# Designing a minibinder against the chaperone NapD

The target is the chaperone NapD from Vibrio.

Target sequence: MPKNEVHISSLIVHVSPDYLETVKSQINLIDSAEVYGDSPEGKIVVVLETGAHGFITKTIDVINHLPHVLNTVMVYHQIETDLDDVDSNTGKQQSQVEGEV

Starting binder sequence: SAERALLLRLIRQIRRREKRATDKLLRRIDAAEKRYAGDGKEMMRHETAAGKDRLQIIIRLMRMMRAVERRLNGEATGEASLQQILAVNAALNQ

Here is the predicted structure of the unmutated complex.
């Protein structure tokens, strides 16, 4: 039986500060993405939940092409199994740090 | 009900912890960028460490939020489900 693997990634999205709320709204329209916070200097913390690694790259590419996005840095990535299990001890994956995407 | 009030209180606690973890990540990113300007390898190492530490907390909070929501929606029942939520919440306070 295939595992219920999910890829959880944290991103820092750098945006023009005047457009912070606009870009946050655009990111929240992406089904696999959720905005977790931001700074007035124009950084947005985004967490991606995707079913496969290739969807991470595609989603980052979509974010990078949003108006007023300057770049995106993935600061950590982890594979989880059975995210619905509150008591999971699933193993940790070594992070893949991508510079600017 | 008393249980519903507890679950709503836990949601507020989870949201607060998510914000705190996110704010710490942003502060550590800012600090790494200032402290290691001109040393991209060290900057990346510190940013990755911050990302790992904070994302692991966020993942635990995501699991807890899902469990609380399932219980609020009637999709999870019984004492064992509630005790798991409470045990994870207590562990996160440490």
């Amino acid at each position: 039986m295939p595992k219920n693997e999910v890829h959880i990634s944290s991103l820092i999205v750098h945006v023009s500060p005047d457009y912070l709320e606009t870009v946050k709204s655009q990111i929240n329209l992406i089904d696999s993405a959720e905005v977790y916070g931001d700074s007035p200097e124009g950084k947005i913390v985004v967490v991606l939940e995707t079913g496969a690694h290739g969807f991470i790259t595609k989603t980052i590419d979509v974010i990078n092409h949003l108006p007023h996005v300057l770049n995106t840095v993935m600061v950590y990535h982890q594979i989880e199994t059975d995210l619905d299990d509150v008591d999971s001890n699933t193993g940790k994956q070594q992070s893949q740090v991508e510079g600017e995407v | 009900s008393a249980e519903r009030a507890l679950l709503l209180r836990l949601i507020r606690q989870i949201r607060r912890r998510e914000k705190r973890a996110t704010d710490k990540l942003l502060r550590r990113i800012d600090a790494a960028e200032k402290r290691y300007a001109g040393d991209g390898k060290e900057m990346m190492r510190h940013e990755t460490a911050a990302g790992k530490d904070r994302l692991q907390i966020i993942i635990r909070l995501m699991r807890m939020m899902r469990a609380v929501e399932r219980r609020l929606n009637g999709e999870a029942t019984g004492e064992a489900s509630l005790q798991q939520i409470l045990a994870v919440n207590a562990a996160l306070n440490q």

All structures and outcomes here are computed predictions, and none has been tested in the laboratory.

## Charged edges of the interface

Step 1 makes the substitution D30->S in helix 1 of the binder, and predicted binding is weaker. D30 forms a salt bridge with the target's K43 but lies close to the like charge of its E41. Serine exchanges both interactions for a hydrogen bond to E41, which suggests that the bridge outweighs the repulsion here. Other contacts shift too, including a lost hydrogen bond from binder R63 to the backbone of target D82, so the cause is uncertain. The starting design remains the parent, the best design so far, on which each new substitution is made.

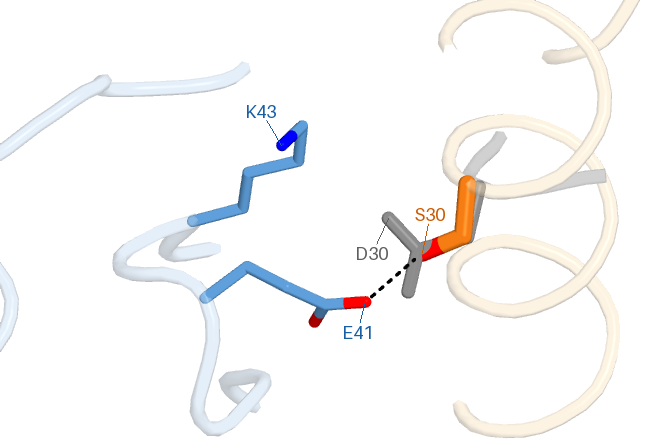
D30->S near target E41 and K43, with the old side chain in gray, the new one in orange and target residues in blue. Throughout, dashed lines are the polar contacts of just the one model drawn; some don't hold up in repeat predictions, and the text doesn't count them.

Step 2, A87->R in helix 3, is predicted to boost binding. Alanine makes no lasting contact with the target, whereas arginine forms a salt bridge with target D87. That aspartate belongs to a loop rich in acidic residues, a natural partner for a long, positively charged side chain. This design becomes the parent.

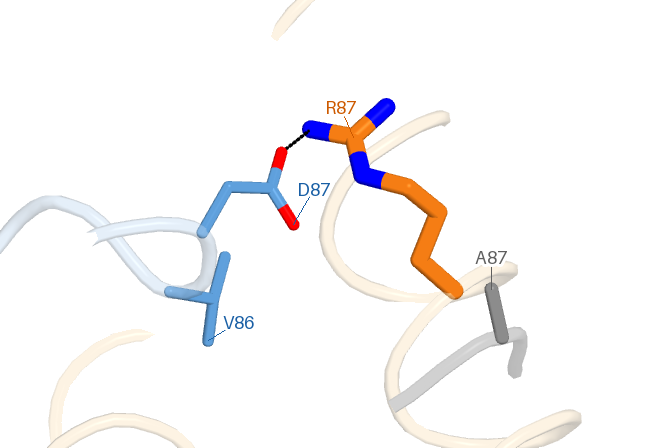
A87->R beside target V86 and D87.

## Helix 2 against the target's strands

Step 3 tries M62->V in helix 2, and the design ranks worse. Methionine rests against target I8, while valine loses that contact and only grazes target Y36. Valine is shorter and branches close to the backbone, so it probably cannot span the same gap. It is also less suited to a helix. The parent keeps M62.

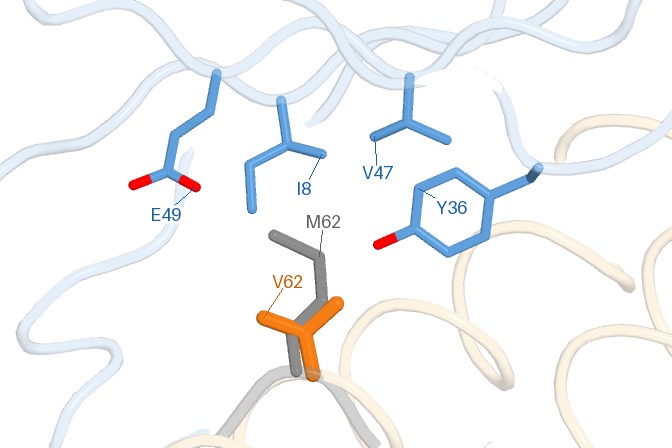
M62->V with target I8, Y36, V47 and E49.

With E47->M in step 4, the design is more likely to bind, by the model. The glutamate in helix 2 scarcely reaches target V75, but methionine settles against both V73 and V75, and binder L55 gains a contact with target V47. Valines offer a carboxylate neither a countercharge nor a side-chain hydrogen bond, so a flexible, nonpolar residue is plausibly the better match. M47 joins R87 in the parent.

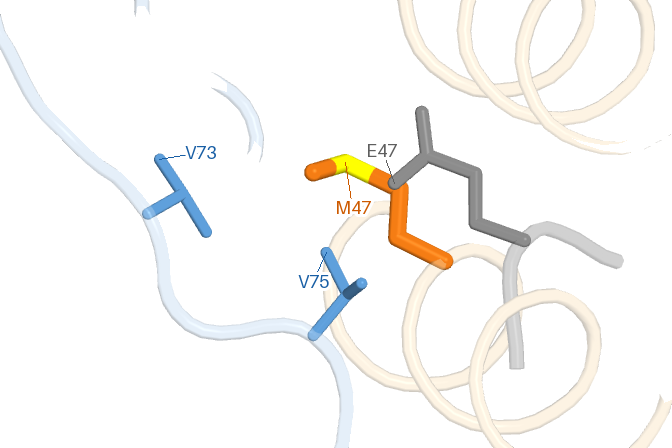
E47->M beside target V73 and V75.

Step 5 introduces G51->V one turn along helix 2, and predicted binding is much weaker. Glycine lies in light contact with target S10, V75 and Y76. Valine presses on V75 and Y76, but its neighbours pay for this: binder M47 loses target V75, and binder L55 loses target S9 and V47. Having no side chain probably lets glycine bring the helix close to the strands, and added bulk may wedge them apart. G51 stays.

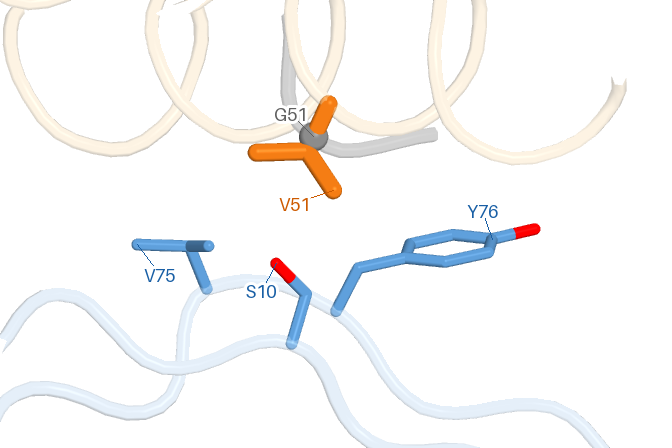
G51->V with target S10, V75 and Y76.

## The rim of the interface and the target's tail

Step 6, R20->N in helix 1, is predicted to be tolerated. Arginine lies against E100 in the target's C-terminal tail, and asparagine finds no regular partner. Since the ranking hardly moves, that contact seems to contribute little. A tie does not replace the parent, so R20 stays.

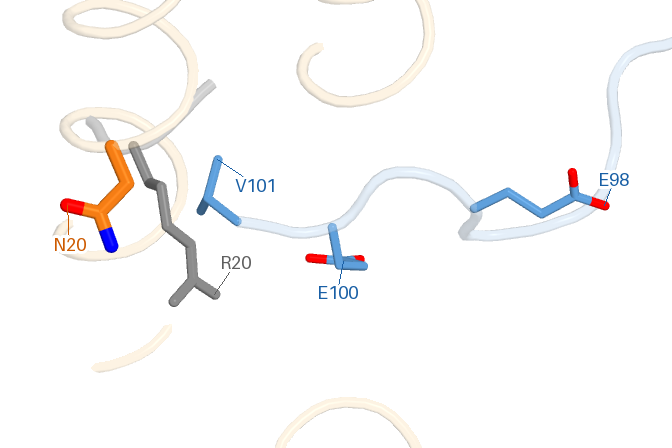
R20->N with target E98, E100 and V101.

Step 7 returns to D30->S, now in a parent carrying M47 and R87, and the design ranks about the same. The salt bridge to target K43 gives way to hydrogen bonds with both target E41 and K43. In step 1, serine bonded only to E41, so keeping a link to the lysine may explain the milder result. The parent retains D30.

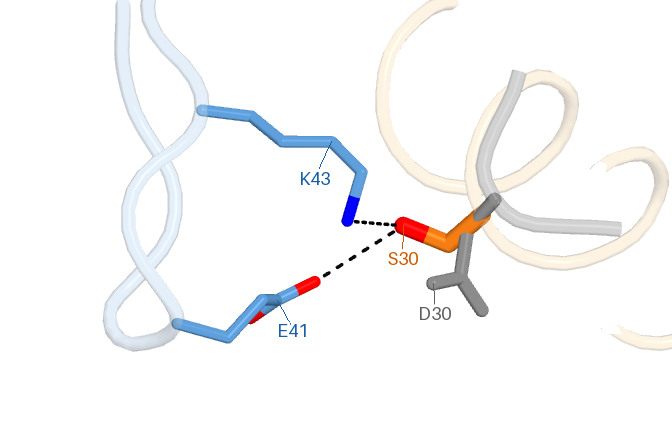
D30->S beside target E41 and K43.

In step 8, R54->M in helix 2 leaves predicted binding essentially unchanged. Arginine brushes target E98 and E100, while methionine lightly meets Y36, V45 and V47 on the target's strands. Binder T48 also gains a contact with target Y76. Methionine suits this nonpolar surface chemically, but may touch it too loosely to matter. It is not carried forward.

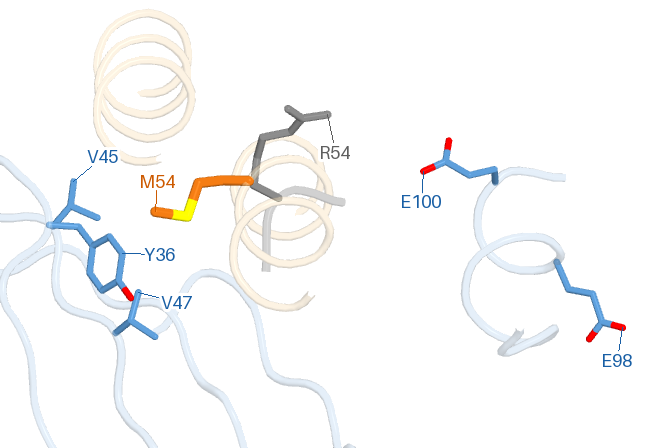
R54->M with target Y36, V45, V47, E98 and E100.

Step 9 makes R17->M in helix 1, and the design is about as likely to bind as the parent, by the model. Arginine has only glancing contact with target V97 and E98, and methionine has none that persists. As in step 6, giving up a contact with the tail appears to cost little. The parent is unchanged.

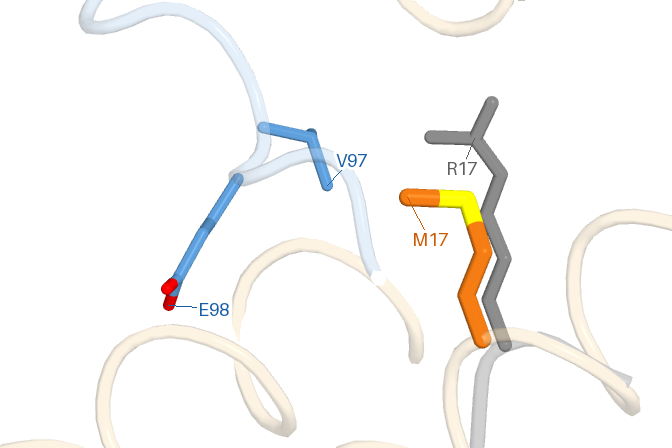
R17->M with target V97 and E98.

Step 10, A21->K in helix 1, is predicted to be very damaging. Alanine just reaches target E100, and lysine forms no stable contact despite the acidic residues in the tail. The binder shifts its placement on the target, and its M62 picks up target E49. An extra positive charge near binder R17 and R20 might be unfavourable, but the contacts do not explain so large a loss. A21 stays.

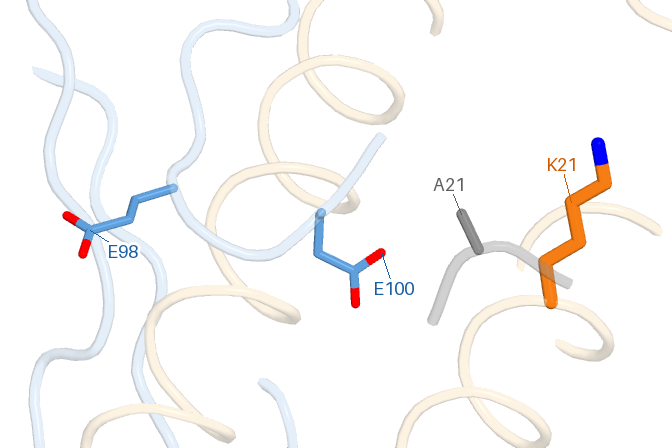
A21->K with target E98 and E100.

Step 11 makes Q94->N at the binder's C-terminus, with no appreciable change in predicted binding. Neither amide holds a contact with the target, so shortening the side chain has little to disturb. The parent stays as it is.

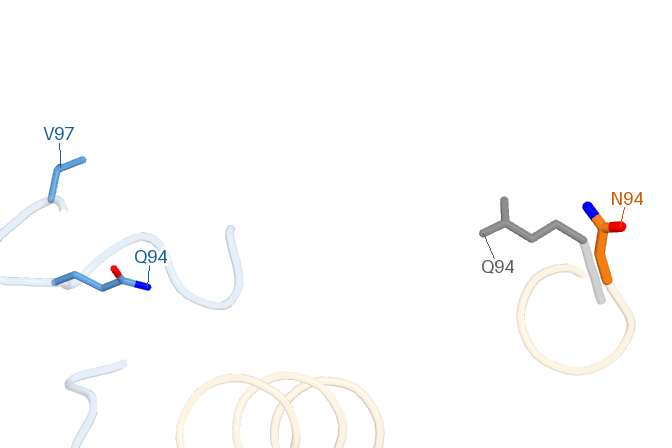
Binder Q94->N with the target's own Q94 and V97.

Step 12 tries A21->L, which ranks level with the parent. The faint contact with target E100 disappears, and leucine gains no steady replacement. Elsewhere, binder R54 gains a hydrogen bond to target S10, while binder L55 loses target V47. Because this larger residue is tolerated, the loss with lysine more likely reflects its charge or particular shape than bulk alone. Leucine is not adopted.

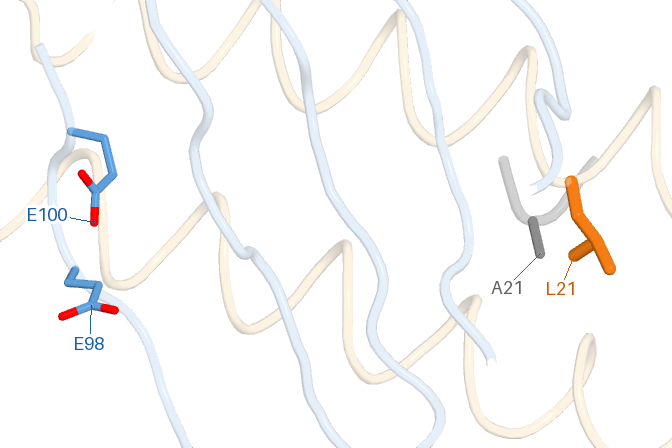
A21->L with target E98 and E100.

Step 13, Q84->E in helix 3, is predicted to be neutral. Glutamine skims target D84, D85 and V86, and glutamate sits more firmly against V86. Any benefit from that packing may be offset by bringing a negative charge near an acidic loop. The parent keeps Q84.

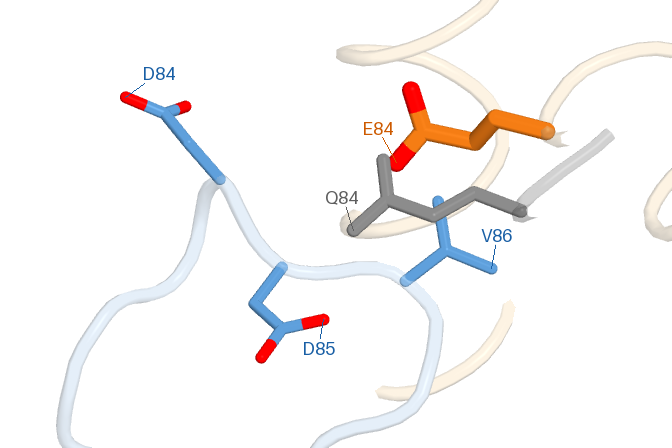
Binder Q84->E beside target D84, D85 and V86.

In step 14, R20->K makes little difference to predicted binding. The positive charge is preserved, and the contact moves from target E100 to E98. Arginine, lysine and asparagine all rank alike here, which suggests that the interface depends on neither the charge nor its partner in the tail. R20 is retained.

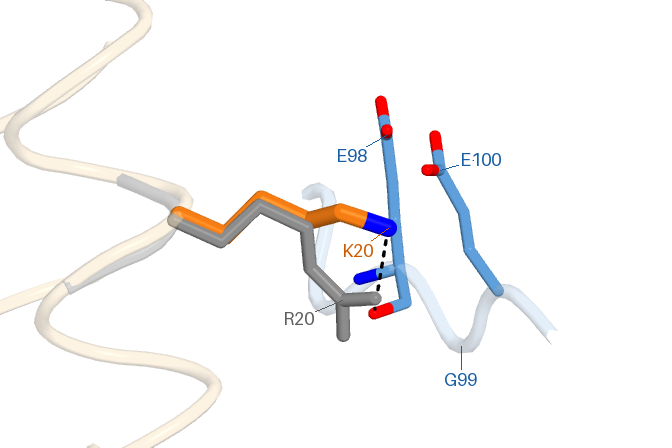
R20->K with target E98, G99 and E100.

Step 15 tests Q94->H, and the design ranks about the same as the parent. Like glutamine and asparagine, histidine makes no sustained contact from this end of the binder, so its ring apparently has nothing to engage. The substitution is not kept.

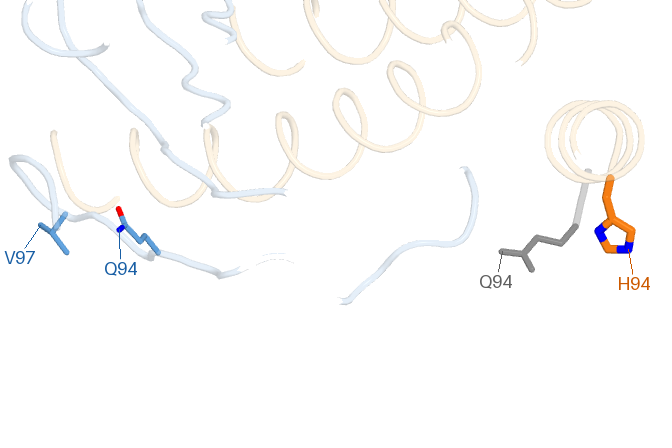
Binder Q94->H with target Q94 and V97.

## The strand surface and the adjoining loop

Step 16, T22->R in helix 1, is predicted to diminish binding sharply. Threonine fits against target Y36 and V45. With arginine, the binder cannot be placed on the target with confidence, so there are no reliable new contacts to interpret. A reasonable inference is that a long, charged side chain cannot fit the snug, largely nonpolar site that threonine occupies. T22 stays.

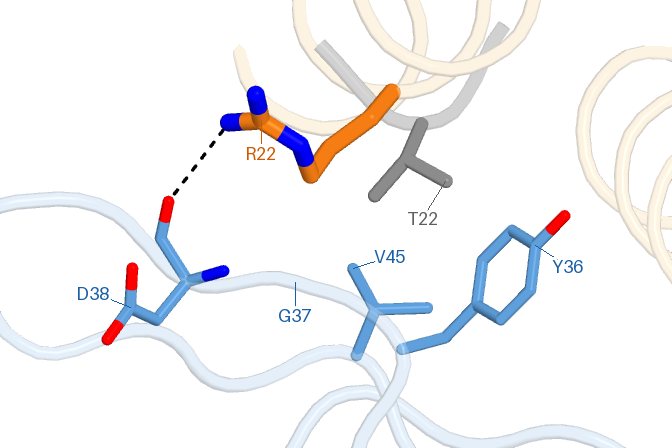
T22->R with target Y36, G37, D38 and V45.

Step 17 makes R54->Y in helix 2, and predicted binding is stronger. Where arginine only skirts target E98 and E100, tyrosine lies against S10 and V45 on the target's strands. Binder T48 gains target Y76, and binder R87 adds packing against target D87, although binder L55 loses target V47. Methionine at position 54 also removed the charge and brought in the T48 contact, yet ranked no better. The gain therefore probably comes from the broad, rigid ring filling space that methionine only bordered. Y54 enters the parent.

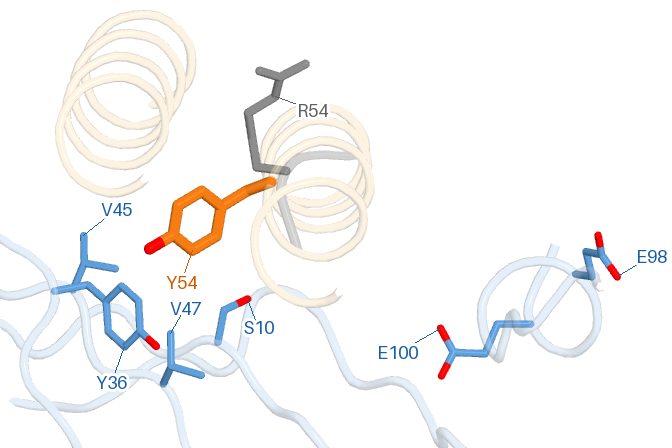
R54->Y with target S10, Y36, V45, V47, E98 and E100.

Step 18, A67->K in helix 2, leaves predicted binding about where it was. Both residues make only slight contact with target V86, and lysine forms no salt bridge with the acidic loop. Binder R66 gains packing against target D84, but binder R63 loses its contacts with target D85 and V86, and binder R87 loses its packing against target D87. The loop contacts seem to rearrange without net benefit, and A67 stays.

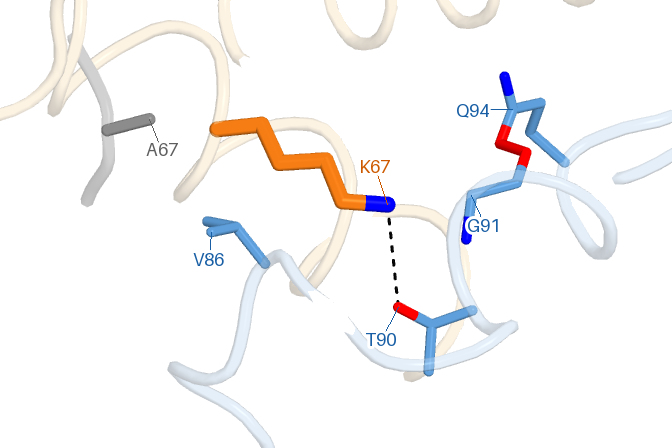
A67->K with target V86, T90, G91 and Q94.

## The interface as a whole

The best design is the one from step 17, which carries E47->M/R54->Y/A87->R. It ranks far better than the starting design, and its interface is predicted with confidence.

Final binder sequence: SAERALLLRLIRQIRRREKRATDKLLRRIDAAEKRYAGDGKEMMRHMTAAGKDYLQIIIRLMRMMRAVERRLNGEATGEASLQQILRVNAALNQ

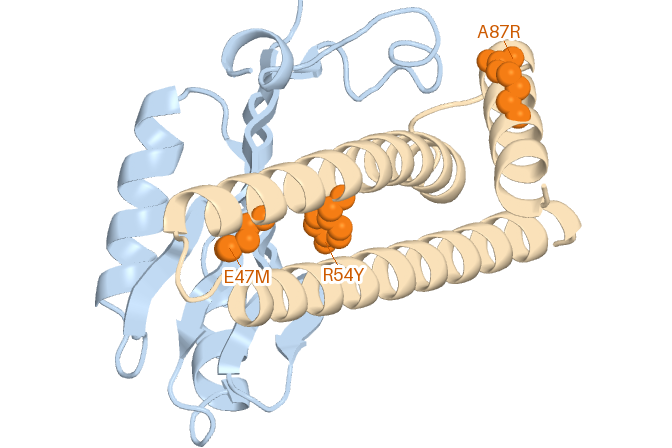
The whole final complex, with the target in pale blue, the binder in pale orange and the side chains of E47->M/R54->Y/A87->R as orange spheres.

The predictions favor a binder that covers NapD's strands with closely fitting, mostly nonpolar side chains. On helix 1, T22, L25 and L26 gather around target V45, and I29 meets target I12. On helix 2, L55, I59 and M62 surround target I8, while I58 meets target Y36. Many of these roles rest on modelled contacts alone. The substitutions point specifically to long, flexible, nonpolar residues at binder positions 47 and 62, and to an aromatic ring at 54.

Around this core, the predictions favor complementary charges that reach a definite partner. Binder R63, R66 and R87 pair with the target's acidic E80, E49, D84 and D87, and binder D30 and E33 pair with target K43. Merely placing a charge near the acidic loop, as at binder position 67, brings no predicted gain. Neither do the substitutions tried at binder positions 17, 20, 84 and 94.

The changes to avoid are those that appear to spoil the fit. The predictions favor keeping glycine at binder position 51 and a compact residue such as threonine at 22, preserving the reach of M62, and leaving position 21 nonpolar rather than placing lysine there.